The target was the plasmid stabilization protein from Coriobacteriales.

Target sequence: MAYAVELTEYAESFLLDNVTSERVLERIERSVEMLAEYPEAGPSYNPDYAAARPPFPCRYLPLSDTPFTLYYLTDDEAQLVTVFDIEWTAGDPRARFTFV

Starting nanobody, numbered sequentially along the chain: QVQLVESGGGLVQPGGSLRLSCAASGFTSVRLFIGWYRQAPGKQRELVARFILKTIKRYADSVKGRFTISGDNAKNTVYLQMNSLKPEDTAVYYCNALVRNFGGNPELYDYWGQGTQVTVSS

The predicted pose of the binder on its target:
């Protein structure tokens, strides 16, 4: 019933390099579990945002009380959520989606 | 003093199945990754499957649909169910855990088991 959730190698690396607080890690875990149940919980990313255009249509989920935003895709046929990027919410938009 | 102990390896015919176990002990910190890597003779160690956090799974493309990672948190044990085995799956399989110690100066710690041999041969 719940979707499977995976991270790309880039998103895994961001997690390892940047998430050094246990509280923040637990918040990310709960958010990932929530996305498994509610894959459309995050709003659609504006495809016309010129400063940081995603390579494909995607959704995002800012994690309140943390400095991070998850960027993800859904695939209803595979019942899969793919978190392909994690970024600082207040960071430079041009740093987004650098995995391409 | 984290210890990871693999078991379940062996010799099996092509098309056969094996189930590997990794018993983990001594964790006092939050586990970020736990899973399986393999190394064939003359090749680099490669990811097979791992948990990221508690629920996220990642598989190498070469094993998707054939291998399944699972876990039993009560037993601190991670399993790798290997079905439809091929000669190319022959390797030493290692359990690996990556742990962040959330203290004053958080650091990453990388732990490896001793490995268990899987041989797929007719």
């Amino acid at each position: 019933m719940a979707y499977a959730v995976e991270l790309t190698e880039y998103a895994e690396s961001f997690l390892l390099d940047n998430v050094t607080s246990e509280r923040v890690l637990e918040r990310i875990e709960r958010s990932v579990e929530m996305l498994a149940e509610y894959p459309e919980a995050g709003p659609s990313y504006n495809p016309d945002y010129a400063a940081a255009r995603p390579p494909f249509p995607c959704r995002y989920l800012p994690l309140s009380d943390t400095p991070f935003t998850l960027y993800y895709l859904t695939d209803d046929e595979a019942q899969l959520v793919t978190v392909f990027d994690i970024e600082w919410t207040a960071g430079d938009p041009r740093a987004r989606f650098t995995f391409v | 003093q984290v210890q990871l102990v693999e078991s379940g390896g062996g010799l099996v015919q092509p098309g056969g199945s094996l189930r590997l176990s990794c018993a983990a002990s001594g964790f006092t910190s939050v586990r970020l990754f736990i899973g399986w890597y393999r190394q064939a003779p003359g090749k680099q160690r490669e990811l097979v499957a791992r948990f990221i956090l508690k629920t996220i799974k990642r598989y190498a493309d070469s094993v998707k649909g054939r291998f399944t990672i699972s876990g039993d948190n009560a037993k601190n044990t991670v399993y790798l169910q290997m079905n439809s085995l091929k000669p190319e799956d022959t390797a030493v399989y290692y359990c690996n855990a990556l742990v962040r110690n959330f203290g004053g100066n958080p650091e990453l710690y990388d732990y490896w088991g001793q490995g268990t041999q899987v041989t797929v041969s007719s």

All structures and binding outcomes described here came from computational prediction, not from measurement.

Round 1 made the replacement R100G in the binder's CDR3, and computed binding went down sharply. R100 had hydrogen-bonded to the backbone of target L16 and rested against target T20. With glycine, the nanobody could not be placed reliably, suggesting that the arginine helped anchor it. The starting design remained the current lead.

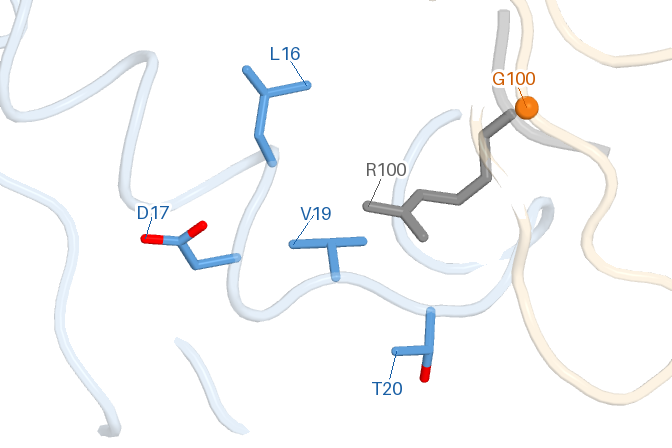
R100G beside target L16, D17, V19 and T20, with the old side chain in gray, the new one in orange and target residues in blue. In every panel, a dashed line is a polar contact in that particular model; some don't hold up in repeat predictions, and the text doesn't count them.

In round 2, F33R in CDR1 was predicted to improve binding. The phenylalanine had lain against target E12 and L16, whereas arginine formed a salt bridge with E12, and binder L53 also reached target L15. Pairing a positive charge with this helix glutamate probably outweighed the lost packing. This design became the current lead.

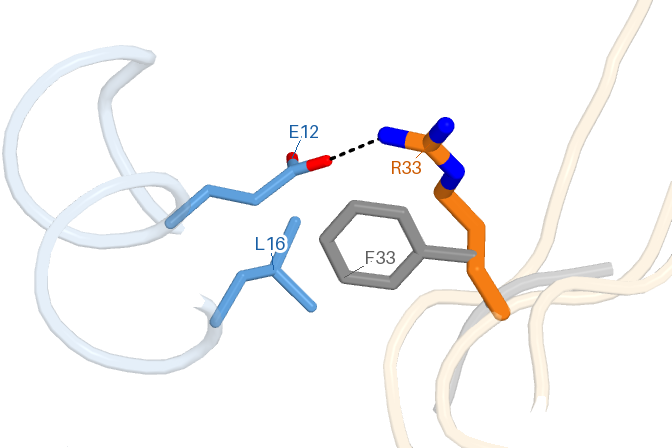
F33R with target E12 and L16.

Round 3 tried T55P in CDR2 and gave a poorer predicted binder. Threonine had only grazed target V32 and E33. Proline settled against E33, but binder K54 lost its salt bridge to target E29. Proline restricts the backbone and has no hydrogen-bond donor, which may have suited this loop badly.

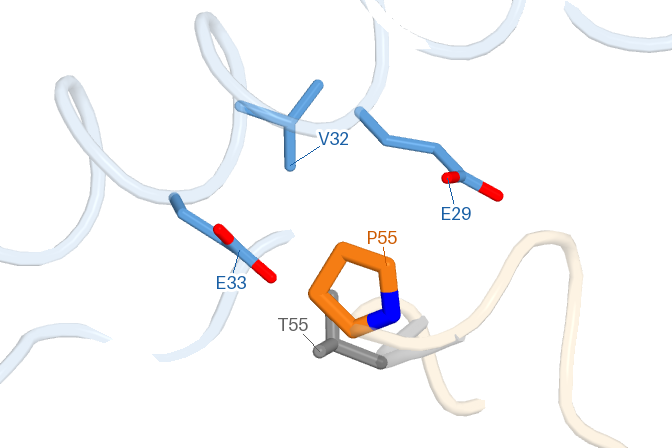
T55P near target E29, V32 and E33.

P106Y, in round 4, left predicted binding about the same. Both proline and tyrosine at this CDR3 position leaned on T20 in a target loop, so the larger ring found no new partner. The current lead was kept.

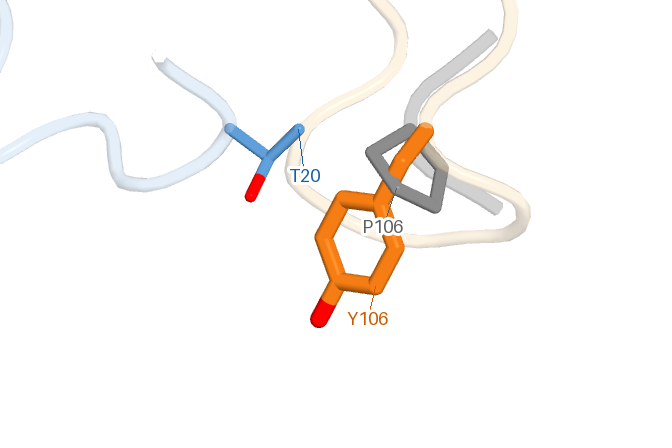
P106Y next to target T20.

Round 5 brought F102M in CDR3, with no clear change in computed binding. The phenylalanine had covered target T20, S21, E22 and L25, while methionine made no lasting contact. Binder K54 and T55 gained hydrogen bonds to target E29, perhaps offsetting this loss along with those of the K54 salt bridge and some packing by binder L32 and I56. The replacement was not adopted.

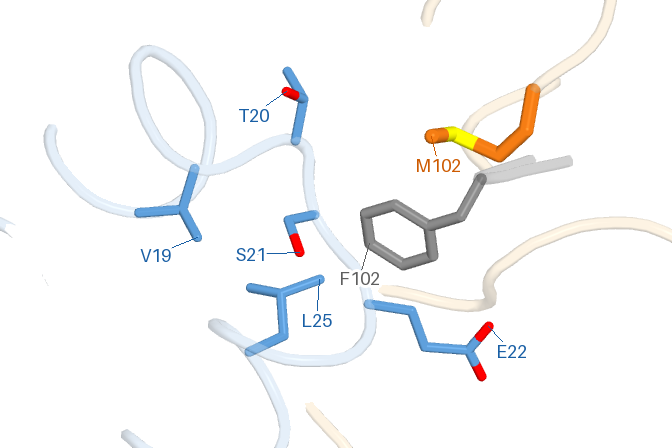
F102M with target V19, T20, S21, E22 and L25.

With L53K in CDR2, round 6, predicted binding was much weaker. Leucine had nestled against target L15, L25 and E29. Lysine kept L25 and formed a salt bridge with target E26, but gave up the other contacts, and binder K54 lost its packing and salt bridge with E29. A new charge pair apparently could not make up for removing leucine from a partly hydrophobic patch.

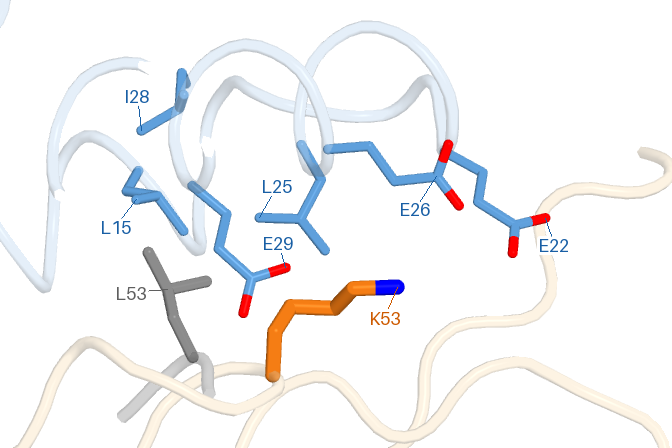
L53K among target L15, E22, L25, E26, I28 and E29.

Round 7 combined L53Q, T55Y and I56L in CDR2, and the predicted effect was strongly negative. In the current lead, L53 touched target L15, L25 and E29, T55 brushed target V32 and E33, and I56 sat against target V5, E6, L7 and V32. The variant had no dependable binding position. Losing the leucine at 53 may have contributed, but no single replacement could be blamed.

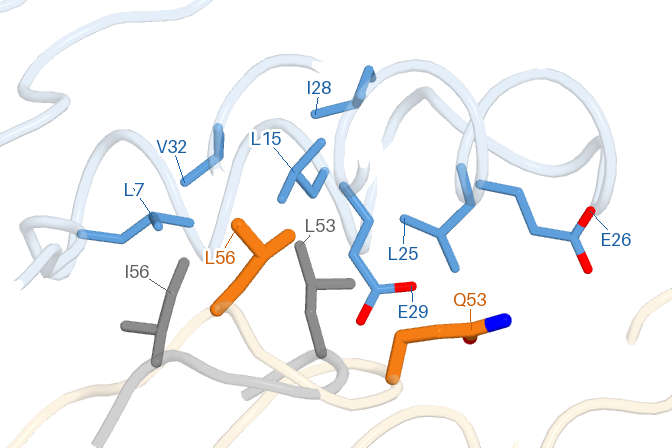
I56L and L53Q with target L7, L15, L25, E26, I28, E29 and V32.

In round 8, F102I was an essentially equal predicted binder. Like methionine, isoleucine failed to hold the ring's contacts with target T20, S21, E22 and L25. Binder V30 and L32 also lost some packing and K54 its salt bridge, while K54 and T55 again hydrogen-bonded to target E29, possibly in compensation. The current lead stood.

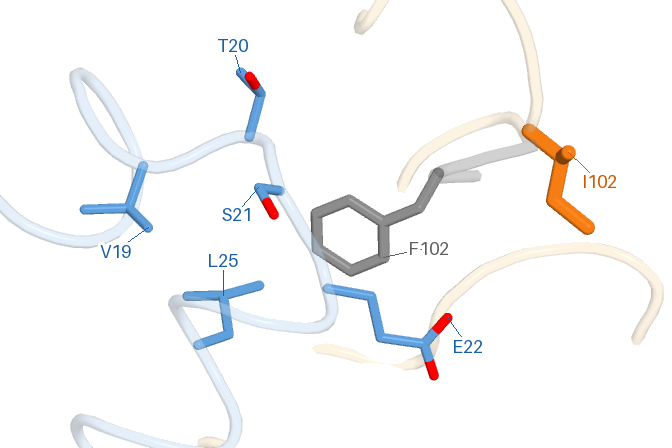
F102I beside target V19, T20, S21, E22 and L25.

Round 9 introduced L32F in CDR1, which was predicted to impair binding. Leucine had spanned target L16 and L25. Phenylalanine lay against target E12, L15 and L16 instead, and binder L53 lost contact with L15. The rigid ring may have crowded its neighbour while leaving L25 less well covered.

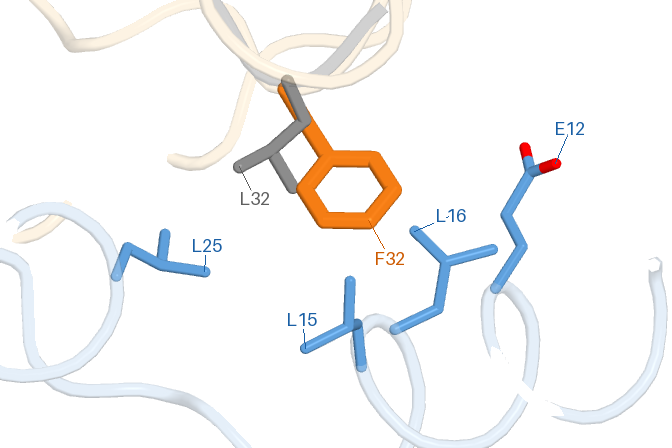
L32F with target E12, L15, L16 and L25.

The predicted effect of P106G in round 10 was neutral, and it was not kept. Glycine dropped the proline's contact with target T20, and binder K54 lost its salt bridge to target E29. Together with the tyrosine result, this suggested that position 106 contributed little and that the K54 salt bridge was dispensable.

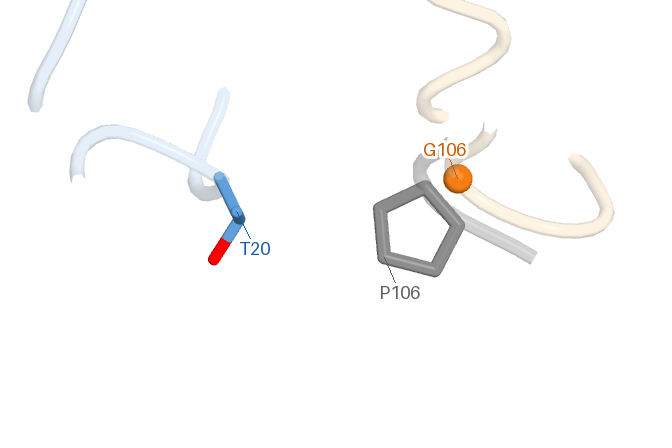
P106G near target T20.

Computed binding went down steeply in round 11, which tested I52H in CDR2. Isoleucine had rested on target E12. Histidine kept that contact, hydrogen-bonded to E12 and reached target L7, while binder T55 gained contact with target E33. These gains did not explain the result, though a ring may have been too bulky here.

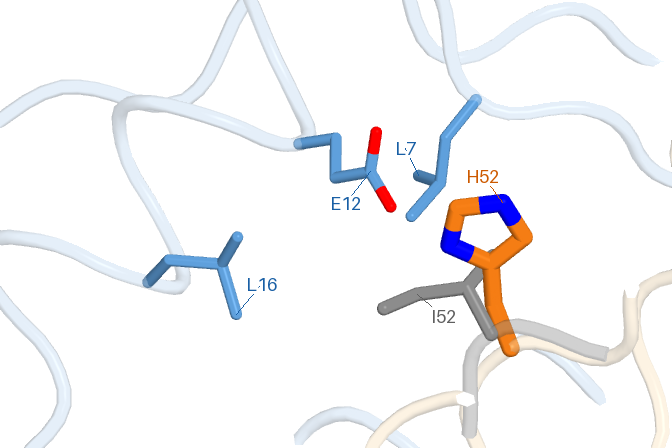
I52H with target L7, E12 and L16.

Round 12 tried F102L, and predicted binding stayed roughly level. Leucine also lost the ring's hold on target T20, S21, E22 and L25. Binder V30, L32 and K54 shed some packing, and the K54 and T55 hydrogen bonds to target E29 reappeared. The aromatic ring seemed necessary for its local contacts but not for overall predicted binding. The current lead kept F102.

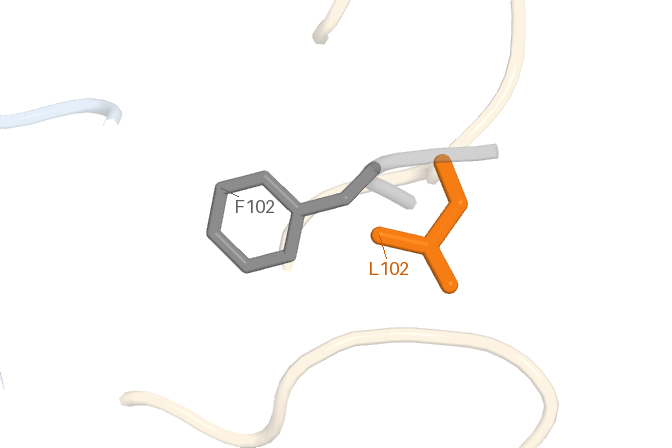
F102L, with the old binder laid onto the new pose and no target residue close enough to be drawn.

R100W in round 13 produced a far poorer predicted binder. In the current lead, arginine hydrogen-bonded to the backbone of target L16 and V19 and touched T20. Tryptophan retained only the T20 contact, and binder L53 came away from target L15 and L25. Since both glycine and a large aromatic had fared badly, arginine's ability to donate hydrogen bonds to backbone carbonyls near the helix end probably mattered more than its size.

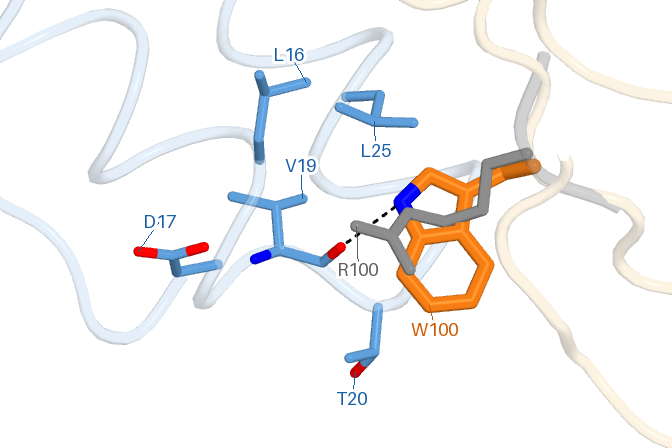
R100W with target L16, D17, V19, T20 and L25.

Round 14 made R33A, and predicted binding was weaker. The salt bridge to target E12 disappeared, and alanine made no stable contact in its place. New packing between binder R58 and target E9 evidently did not compensate. Position 33 appeared to need a side chain long enough to reach the target helix.

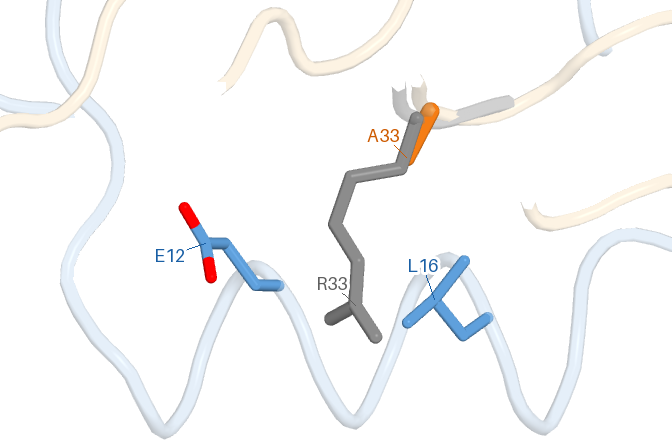
R33A beside target E12 and L16.

In round 15, V30A, L32R and L53K together were predicted to impair binding. Alanine lost the valine's contact with target E22, and arginine only skimmed target L16, where leucine had engaged L16 and L25. K53 kept target L25 and E29, lost L15 and formed a salt bridge with E22. The nanobody shifted, bringing its R31 onto target L16, V19 and E22. That rearrangement might explain why the drop was smaller than with L53K alone, but the individual effects could not be separated.

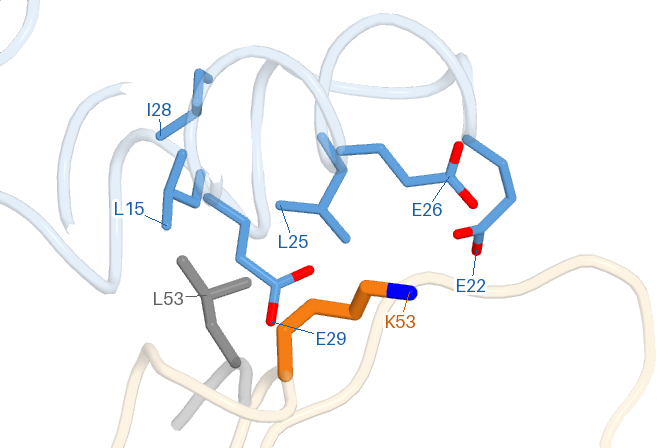
L53K in its round 15 setting, with target L15, E22, L25, E26, I28 and E29.

Round 16 tested I56A in CDR2, and computed binding went up. Isoleucine had contacted target V5, E6, L7 and V32, while alanine touched only V5 and E6. However, binder K57 formed a backbone-to-backbone hydrogen bond with V5 in the target strand, binder I52 reached target L7, and binder T55 met target E33. The smaller side chain probably let the loop approach the strand closely enough to pair with it. Although the K54 salt bridge was lost, this design became the current lead, carrying F33R and I56A.

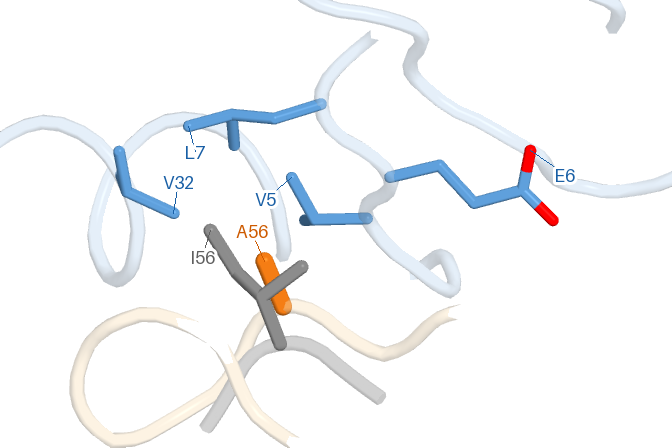
I56A with target V5, E6, L7 and V32.

L32M in round 17 made little difference to predicted binding. Methionine spanned target L16 and L25 as leucine had, and binder R100 lost its packing against target T20. A flexible hydrophobic side chain seemed to fit where the phenylalanine ring had not. The current lead was unchanged.

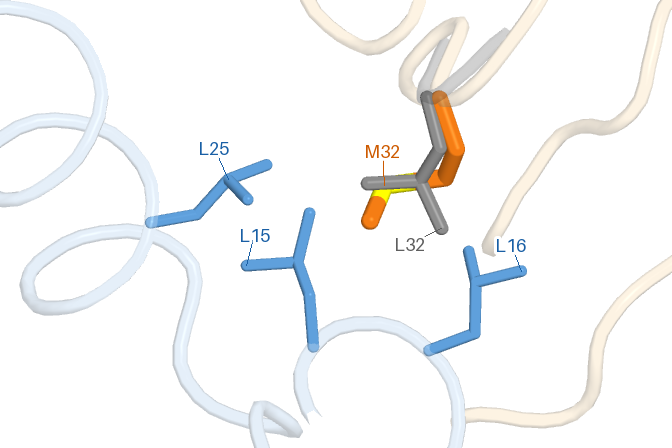
L32M near target L15, L16 and L25.

Round 18 joined L32F, I52F and T55D, and predicted binding was far weaker. F32 added target L15 to the leucine's L16 and L25 contacts. F52 extended beyond target L7 and E12 onto L15 and L16, and binder L53 lost L15. Aspartate at 55 still touched target E33 but now set one negative charge beside another. Crowding by the rings and charge repulsion were both plausible causes, and neither was isolated.

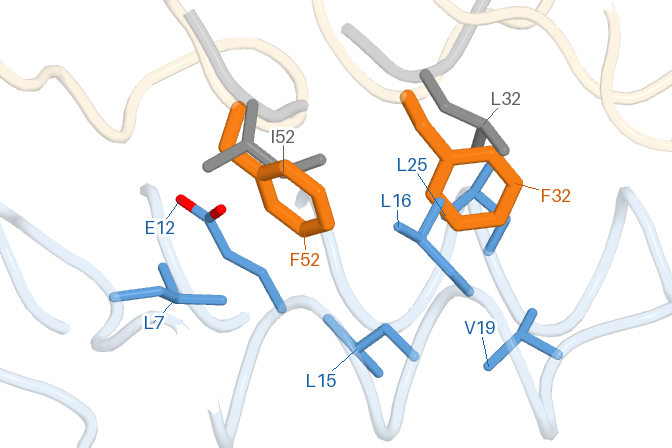
I52F and L32F with target L7, E12, L15, L16, V19 and L25.

Round 19 combined L32M, R33F and I52T, and the predicted effect was positive. M32 kept target L16 and L25. The restored F33 exchanged the salt bridge with target E12 for packing on E12 and L16, while T52 traded packing on target L7 and E12 for a hydrogen bond to E12. Binder T55 gained a hydrogen bond to target E29, although binder L53 lost target L25 and binder R100 lost target V19 and T20. Threonine may have supplied the polar partner for E12 that R33 had provided, but the gain could be credited only to the combination. All three replacements were kept.

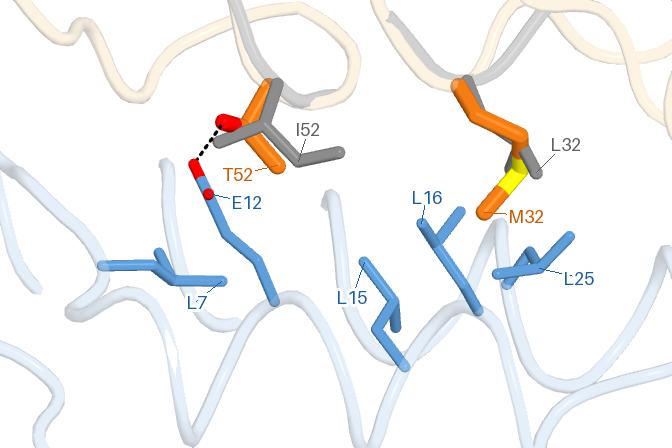
I52T and L32M with target L7, E12, L15, L16 and L25.

The round 19 design was the best overall and a far better predicted binder than the start, with a confidently modelled interface. Because position 33 had returned to phenylalanine, it differed from the start only by L32M, I52T and I56A.

Final sequence: QVQLVESGGGLVQPGGSLRLSCAASGFTSVRMFIGWYRQAPGKQRELVARFTLKTAKRYADSVKGRFTISGDNAKNTVYLQMNSLKPEDTAVYYCNALVRNFGGNPELYDYWGQGTQVTVSS

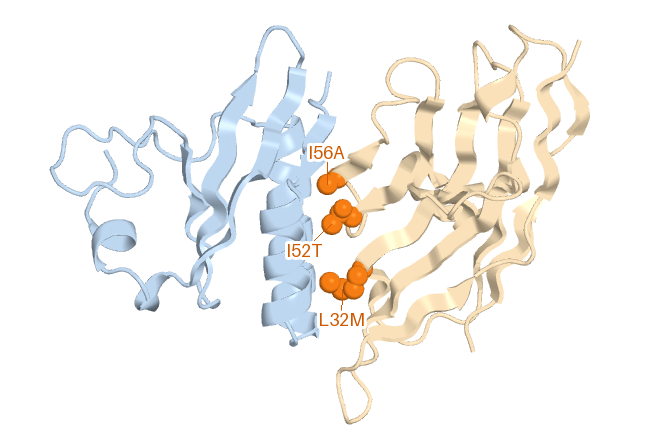
The whole final complex, with the target in pale blue, the binder in pale orange and side chains that differ from the start as orange spheres.

Against this target, the predictions favored hydrophobic cover for the helix leucines, surrounded by well-placed polar contacts. On the binder, that meant leucine or methionine at 32 across target L16 and L25, leucine at 53 beside target E29, and arginine at 100 bonding to the backbone of target L16. Target E12 was best served by salt bridges from binder R50 and R58, together with F33 and a small polar T52; with isoleucine at 52, arginine had been preferred at 33. A small residue at 56 went with backbone pairing between binder K57 and target V5, and threonine at 55 could hydrogen-bond to target E29. Binder positions 102 and 106 tolerated every replacement tried.

The predictions disfavored glycine or tryptophan at 100, alanine at 33, phenylalanine at 32, histidine at 52, lysine at 53 and proline at 55. Phenylalanine at 52 and an acidic residue at 55 were also suspect, though tested only in combination. Extra contacts or a new salt bridge were not enough on their own to improve predicted binding.